Interviewer: The target is YhcF, a GntR-family transcriptional regulator from Actinomycetes: MDESRPIFIQIAEQIENDIIDGSLPEGGQIPSTNEFAAFLRVNPATALKGVTRLVDDGIVEKRRGIGMFVTIGARERLVERRRAGFAAEFLRPLIIEAEKLGIDIDELAGMLRAERIQS

The starting antibody Fv is: VH: QVQLVQSGPEVKKPGASVKVSCKASGYTFTNYDISWVRQAPGQGLEWLGWINPYRGKTNYAQKFQGRVTMTTDTSTSTASMELRSLRSDDTAVYYCARNPSLDDDDDLPNYFISFDPWGQGTLVTVSS VL: DIQMTQSPVSLSASVGDRVTITCRASQSIGEFLNWYQQKPGRAPKLLIYYADLLKTGGPSRFSGRGSETEFSLTISSLQPEDFATYYCQQFHSEPLTFGQGTKLEIK

Predicted structure:
């Protein structure tokens, strides 16, 4: 866990990432709050706070007596949200740093292509 | 859209009983608890208790124990609260509110209890 | 019972002001605190939950902070629709209890 960020946020983000990459399919059951707490070795209250945020966002839902489930449409909403924030969160900082280093747009584009090939 | 719609205002005499109903829509009724909260004129908010429509379990605030009964009808998605032996200081707006129950593990009861949404409120006036 | 004490009880402010309302618990309640906004003649509305989480769709000018016994709600730039009464509510122990309210009025 990254100590620079609240643990409950990291729990919520991990669940979201698993939904986006398909490890937690839409309509599928997710581990309970207590199971997450046990697996991650965190306080159950911290895991609950993370899951509660996802319920508020409409990403997961409770089915009482059964468990927690990924809502239909959650993956697309998460992908759309991540794409909408992509420029501000990743591109803007990249462009600002490139300007500091004197890297013009053509050189930057070349660097991006080179990095994709190595991955 | 999650919505709670309450029954209309009531005027009662001391010693009588009142039953306020709350019809839920827009969500699976049994997945959430219903709490009742009241607000006397010009006063703050006071919690009376909650009911779990899935198992019928109730939990009443000690102050109201013995005078309050909460019930649900899952076929109509309706919660009801009955307050008996009314007194003039029971005059208040009575609200139903949905509260989540995000964890069913009774060994580690980490319920998150917030009130969202609320019904529109039901004025109960107790006067002689 | 856990007593929740808000201050101030009443506050006058102008549009655009930064305001802070506080809530003190009579014992430690962790982060188990919510904030509600209530306009006259209306039901309360959940605004902040779990001490610092803004309800999805809520205005970003609202923020909460605190833990244990000391909590605050801050409005960074007051808008006309923010004039209301604000309540804190603890969910650490039953009976669930509310603060007495802070009435925010236009100056």
């Amino acid at each position: 866990m990254d100590e620079s960020r609240p643990i409950f946020i990291q729990i919520a983000e991990q669940i979201e990432n698993d939904i986006i990459d398909g490890s937690l399919p839409e309509g599928g059951q997710i581990p309970s709050t207590n199971e997450f707490a046990a697996f991650l070795r965190v306080n159950p209250a911290t895991a609950l706070k993370g899951v509660t945020r996802l319920v508020d966002d409409g990403i997961v839902e409770k089915r009482r007596g059964i468990g927690m489930f990924v809502t239909i449409g959650a993956r697309e909403r998460l992908v759309e949200r991540r794409r909408a924030g992509f420029a501000a969160e990743f591109l803007r900082p990249l462009i600002i740093e490139a300007e500091k280093l004197g890297i013009d747009i053509d050189e930057l584009a070349g660097m991006l292509r080179a990095e994709r090939i190595q991955s | 859209q999650v919505q709670l719609v309450q029954s209309g205002p009531e005027v009662k005499k001391p010693g009588a009983s009142v039953k306020v109903s709350c019809k839920a829509s827009g969500y699976t009724f049994t997945n959430y608890d219903i709490s009742w909260v009241r607000q006397a004129p010009g006063q703050g908010l006071e919690w009376l208790g909650w009911i779990n429509p899935y198992r019928g379990k109730t939990n009443y605030a000690q102050k109201f124990q013995g005078r309050v009964t909460m019930t649900t009808d899952t076929s109509t998605s309706t919660a009801s609260m009955e307050l008996r032996s009314l007194r003039s200081d029971d005059t208040a707006v009575y609200y139903c509110a949905r509260n989540p129950s995000l964890d069913d593990d009774d060994d580690l009861p980490n319920y998150f209890i917030s009130f969202d949404p609320w019904g529109q409120g039901t004025l109960v006036t107790v006067s002689s | 019972d856990i007593q929740m004490t808000q201050s101030p009880v009443s506050l006058s402010a102008s549009v655009g002001d930064r305001v802070t309302i506080t809530c003190r618990a009579s014992q430690s309640i962790g982060e188990f605190l919510n904030w509600y906004q209530q306009k006259p003649g209306r039901a309360p509305k959940l605004l902040i939950y779990y001490a610092d989480l803004l309800k999805t769709g809520g205005p970003s000018r609202f923020s909460g902070r605190g833990s244990e016994t000391e909590f605050s709600l801050t409005i960074s730039s007051l808008q006309p629709e923010d004039f209301a009464t604000y309540y804190c509510q603890q969910f650490h122990s039953e009976p669930l209890t509310f603060g007495q309210g802070t009435k925010l009025e236009i100056k």

Where do they meet?

Designer: On a helical face spanning target Ala45 to Asp57, the strand and loop from Lys62 to Met68, and Phe8, Thr33 and Asn34. H: and L: mark the antibody's heavy and light chains, each numbered sequentially; unprefixed residues are the target's. Every structure and outcome here is a model's prediction, not a measurement.

Interviewer: What comes of H:Asn31 to Gly with H:Leu102 to Phe?

Designer: The calculation disfavors them against the start, our initial reference. In CDR-H1, glycine loses asparagine's hydrogen bonds to the Lys62 and Arg64 backbone. In CDR-H3, phenylalanine fails to keep leucine's packing against Leu48, Thr52 and Val55. Either loss could be responsible.

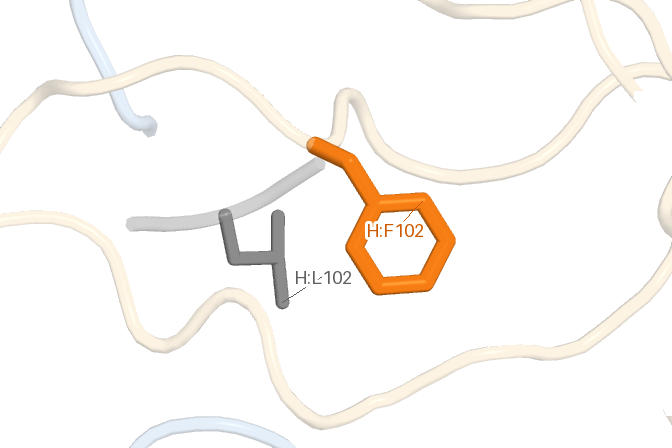
H:Leu102 to Phe, old binder overlaid on the new pose, with the old side chain gray, the new orange, and no target residue (otherwise blue) in range. The close-ups each come from a single predicted structure, whose polar contacts are dashed; only those that persist from model to model count as bonds in the text.

Interviewer: And H:Asp105 to Thr, H:Phe112 to Ser and L:Lys55 to Tyr?

Designer: Strongly disfavored, with no reliable placement of the antibody. H:Phe112 had rested against Thr52 and L:Lys55 had salt-bridged Asp56, while H:Asp105 had no stable contact. The swaps' effects can't be separated.

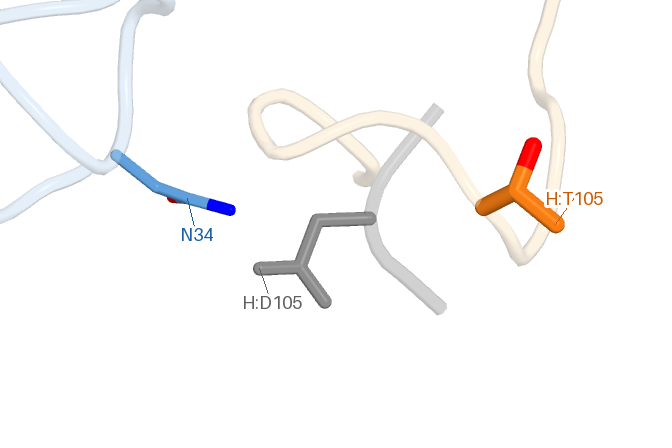
H:Asp105 to Thr near Asn34, with the variant overlaid on the earlier pose.

Interviewer: H:Phe115 to Leu?

Designer: The calculation is indifferent, and the reference stays. Neither side chain at this CDR-H3 position stably touches the target.

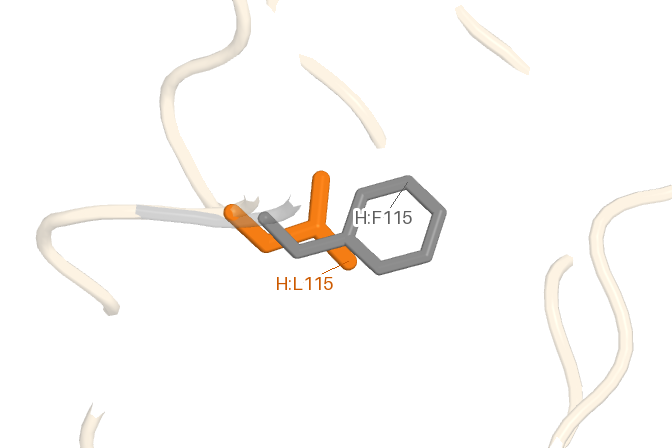
H:Phe115 to Leu, with no target residue in range.

Interviewer: Suppose that swap joins H:Asn31 to Asp and H:Pro100 to Leu.

Designer: The set is favored and becomes the reference. H:Asp31 keeps hydrogen bonds with Lys62 and Arg64, and its charge may suit that basic stretch. H:Leu100 grazes Val55, while H:Leu115 remains uninvolved. Nearby, H:Leu102 gains Met68 and H:Ile113 gains Leu48, though H:Phe112 leaves Thr52.

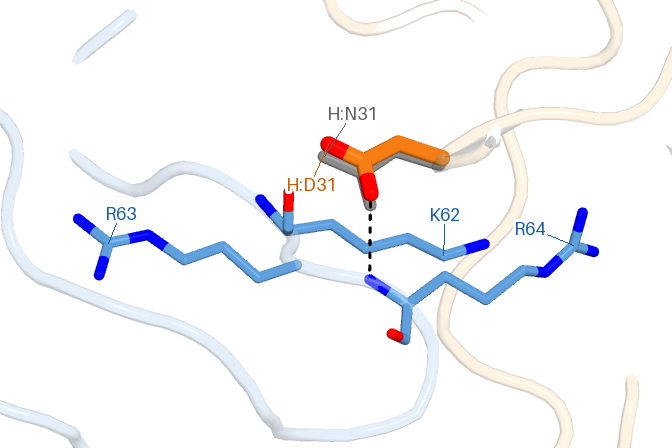
H:Asn31 to Asp beside Lys62, Arg63 and Arg64.

Interviewer: What about L:Tyr49 to Ser, in the framework?

Designer: That is disfavored by the calculation. Tyrosine lies against Thr52 and Asp56 and hydrogen-bonds to Asp56. Serine keeps a hydroxyl but makes no lasting contact, presumably being too short.

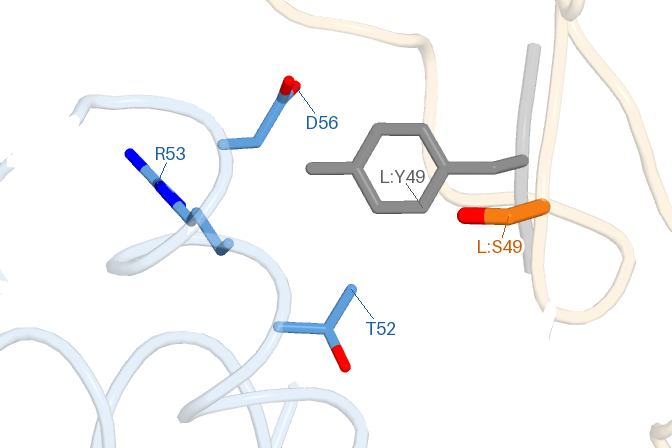
L:Tyr49 to Ser beside Thr52, Arg53 and Asp56.

Interviewer: H:Asp31 to Leu?

Designer: Disfavored. Leucine packs against Arg63 and Arg64, and its backbone bonds to Arg64, but the Lys62 hydrogen bond disappears. A polar side chain probably suits this charged surface better.

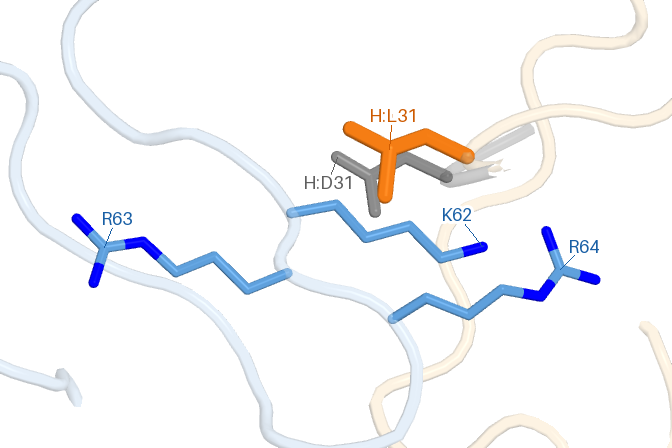
H:Asp31 to Leu beside Lys62, Arg63 and Arg64.

Interviewer: And returning H:Leu100 to Pro?

Designer: The calculation disfavors the reversal, so leucine contributes in its own right. Its light touch on Val55 goes, as do H:Asp31's contacts with Lys62 and Arg63. Proline's rigid backbone may reshape CDR-H3 and shift its neighbors.

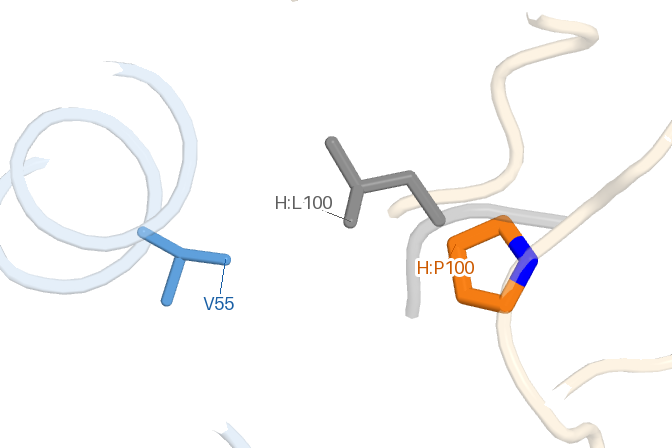
H:Leu100 to Pro beside Val55.

Interviewer: How does H:Ser114 to Trp fare?

Designer: It is favored, giving a new reference. Serine had no stable contact, whereas tryptophan packs against Thr52 and Asp56, and H:Leu100 settles onto Val55. The broad ring likely covers helix surface that serine cannot reach.

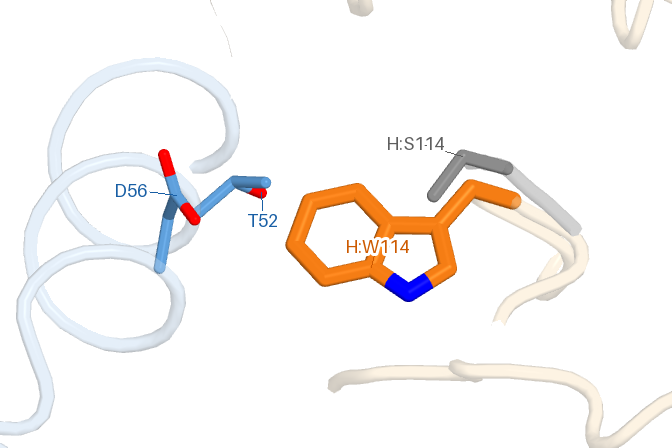
H:Ser114 to Trp beside Thr52 and Asp56.

Interviewer: H:Asp106 to Glu?

Designer: Neither favored nor disfavored, so it isn't kept. Neither acid in this CDR-H3 position engages the target, although H:Leu102 picks up Val51.

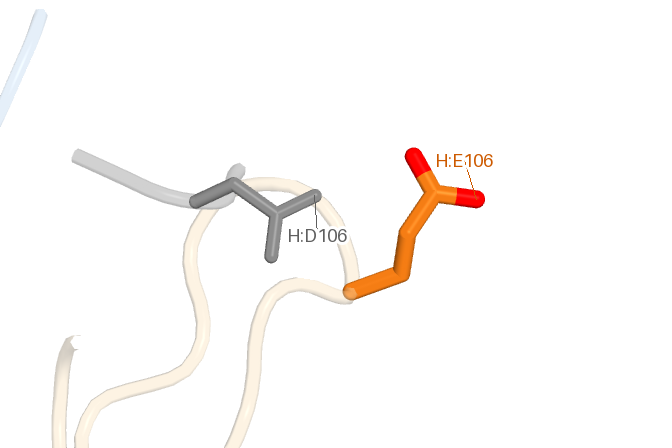
H:Asp106 to Glu, old binder overlaid on the new pose, with no target residue in range.

Interviewer: What of H:Leu102 to Pro, L:Tyr49 to Ile and L:Thr56 to Ser?

Designer: This trial is disfavored. Proline keeps Leu48, Thr52 and Val55 but loses Lys62 and Met68. Isoleucine only packs against Asp56, giving up tyrosine's hydrogen bond and its reach to Thr52 and Arg53. Serine, in CDR-L2, still bonds to Asp56 and Asp57, though less extensively. Thinner coverage overall may explain it.

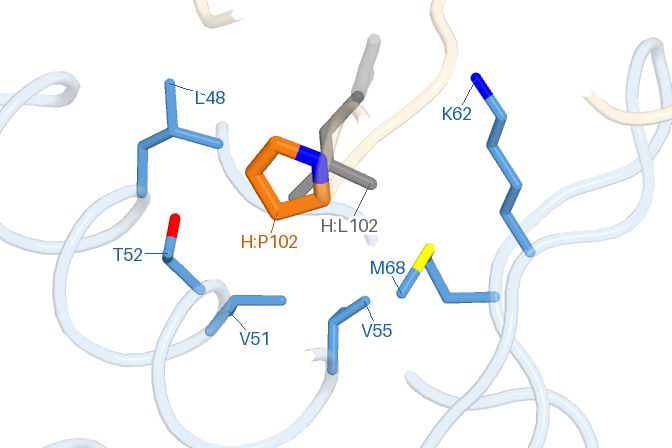
H:Leu102 to Pro amid Leu48, Val51, Thr52, Val55, Lys62 and Met68.

Interviewer: H:Ile113 to Val with L:Tyr49 to Glu?

Designer: The calculation heavily disfavors the pair. Valine loses Leu48 and only brushes Thr52. Glutamate replaces tyrosine's packing and hydrogen bond with a negative charge near Asp56. Repulsion is plausible, but this trial doesn't isolate it.

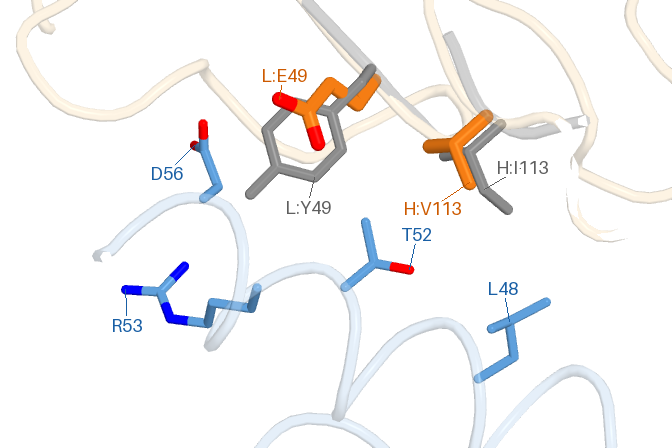
L:Tyr49 to Glu and H:Ile113 to Val, with Leu48, Thr52, Arg53 and Asp56.

Interviewer: H:Ser101 to Tyr, H:Asp107 to Thr and L:Phe32 to Tyr?

Designer: The calculation has no preference, and the reference stands. H:Tyr101 keeps the backbone bond to Lys62 and adds packing against Arg64, while L:Tyr32, in CDR-L1, loosens from Ala45. H:Thr107, like the aspartate, makes no lasting contact. Gain and loss may cancel.

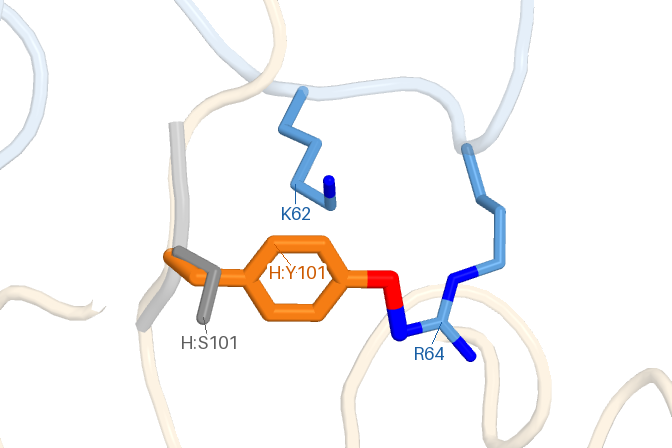
H:Ser101 to Tyr beside Lys62 and Arg64.

Interviewer: And H:Asp106 to Glu together with H:Asn110 to Gly?

Designer: Favored, and both enter the reference. H:Glu106 still has no partner, and H:Gly110 just skims Leu48, where asparagine had no stable contact. Since the glutamate alone was neutral, glycine probably matters, perhaps by letting CDR-H3 bend more easily. The contacts explain little.

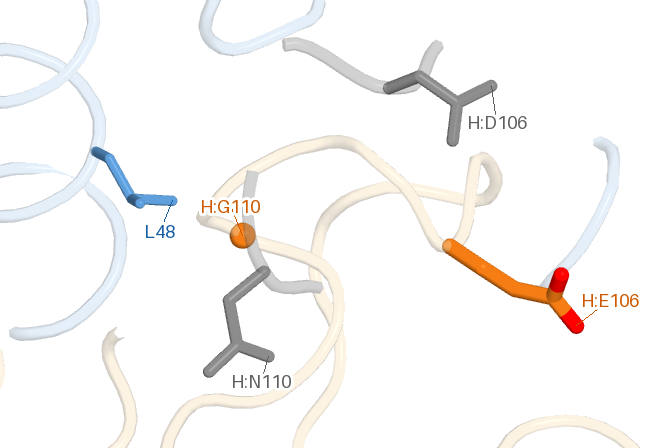
H:Asn110 to Gly and H:Asp106 to Glu with Leu48, old binder overlaid on the new pose.

Interviewer: H:Leu102 to Glu?

Designer: The calculation disfavors it. Leucine nestles among Leu48, Val51, Thr52, Val55 and Met68; glutamate only grazes Leu48, Lys62 and Met68. A carboxylate is likely a poor match for this largely nonpolar patch.

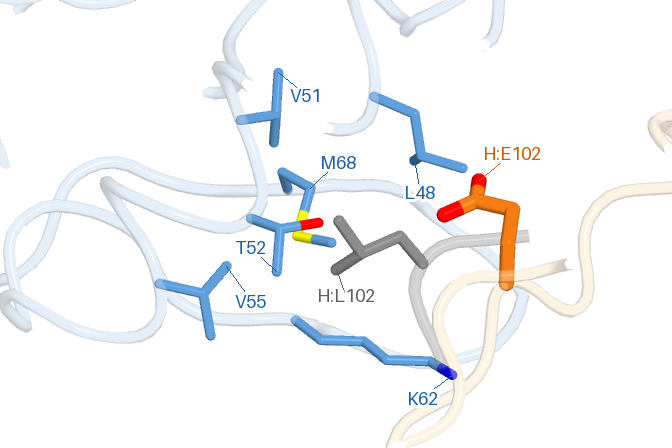
H:Leu102 to Glu amid Leu48, Val51, Thr52, Val55, Lys62 and Met68.

Interviewer: H:Leu100 to Pro with H:Tyr111 to Asn?

Designer: They are disfavored by a wide margin. Proline loses Val55, asparagine loses tyrosine's faint touch on Arg64, and H:Leu102 slips off Val51. Proline alone cost less earlier, so H:Tyr111 may help shape the loop, though the reference has since changed.

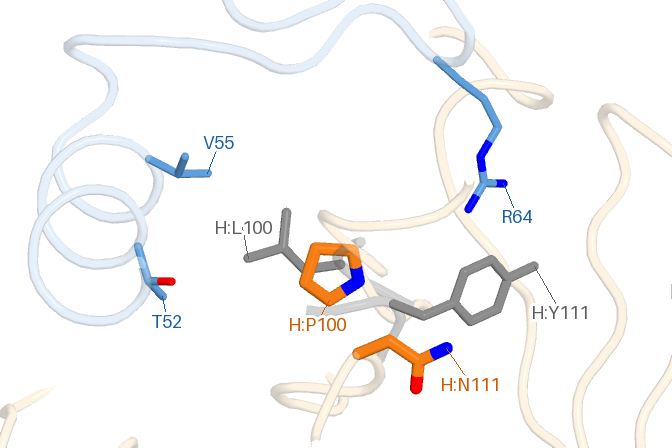
H:Leu100 to Pro and H:Tyr111 to Asn, with Thr52, Val55 and Arg64.

Interviewer: H:Asp104 to Asn?

Designer: That swap is disfavored. This CDR-H3 aspartate salt-bridges Lys62 and hydrogen-bonds to the Gly65 backbone. Asparagine loses both and merely brushes Thr33. Their shapes are similar, so charge appears to matter.

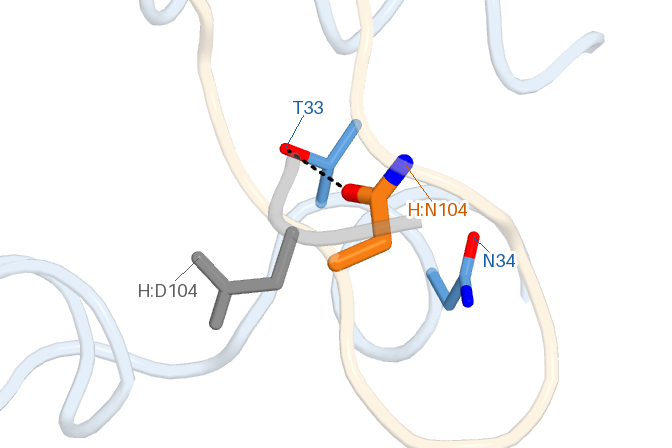
H:Asp104 to Asn near Thr33 and Asn34, old binder overlaid on the new pose.

Interviewer: H:Asp103 to Glu with H:Leu108 to Glu?

Designer: The calculation rates them about even with the reference, which stays. The longer H:Glu103 hydrogen-bonds to Thr33, which aspartate only grazed, and H:Glu108, like leucine, has no stable contact. Meanwhile H:Asn52 loses Arg64 and H:Leu102 loses Val51 and Thr52, possibly offsetting the gains.

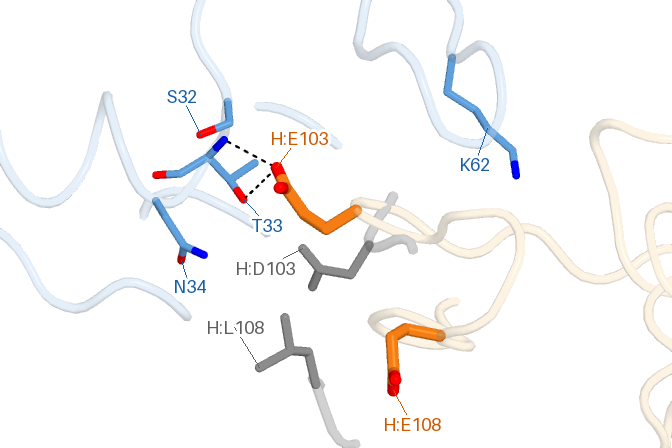
H:Asp103 to Glu and H:Leu108 to Glu, with Ser32, Thr33, Asn34 and Lys62.

Interviewer: Which design comes out best overall?

Designer: The one carrying H:Asp31, H:Leu100, H:Glu106, H:Gly110, H:Trp114 and H:Leu115. It is strongly favored over the start, with a confidently predicted interface: VH: QVQLVQSGPEVKKPGASVKVSCKASGYTFTDYDISWVRQAPGQGLEWLGWINPYRGKTNYAQKFQGRVTMTTDTSTSTASMELRSLRSDDTAVYYCARNLSLDDDEDLPGYFIWLDPWGQGTLVTVSS VL: DIQMTQSPVSLSASVGDRVTITCRASQSIGEFLNWYQQKPGRAPKLLIYYADLLKTGGPSRFSGRGSETEFSLTISSLQPEDFATYYCQQFHSEPLTFGQGTKLEIK

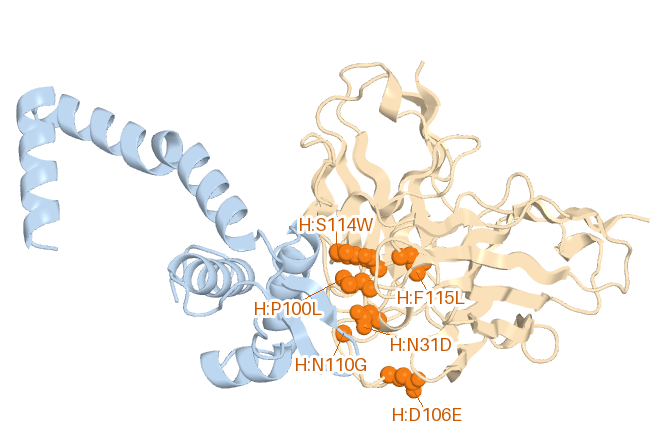
The final complex, target pale blue and binder pale orange, with side chains changed from the start as orange spheres.

Interviewer: So what does this target want?

Designer: The predictions favor nonpolar and aromatic cover on the helix: H:Leu102 in the patch between Leu48, Val55 and Met68, H:Leu100 against Val55, and H:Trp114 and L:Tyr49 over Thr52 and Asp56. Glycine at H:110 seems helpful too.

Around that core, they favor complementary polar groups, with H:Asp104 at Lys62 and H:Asp31 along Arg63 and Arg64. The modelled interface also pairs H:Asp33 with Arg64, L:Glu31 and L:Asp52 with Lys49, and L:Lys55 with Asp56, though no trial isolates those.

They disfavor proline at H:100, an acid at H:102, leucine at H:31, neutralizing H:104, and shrinking L:49 or, probably, making it acidic.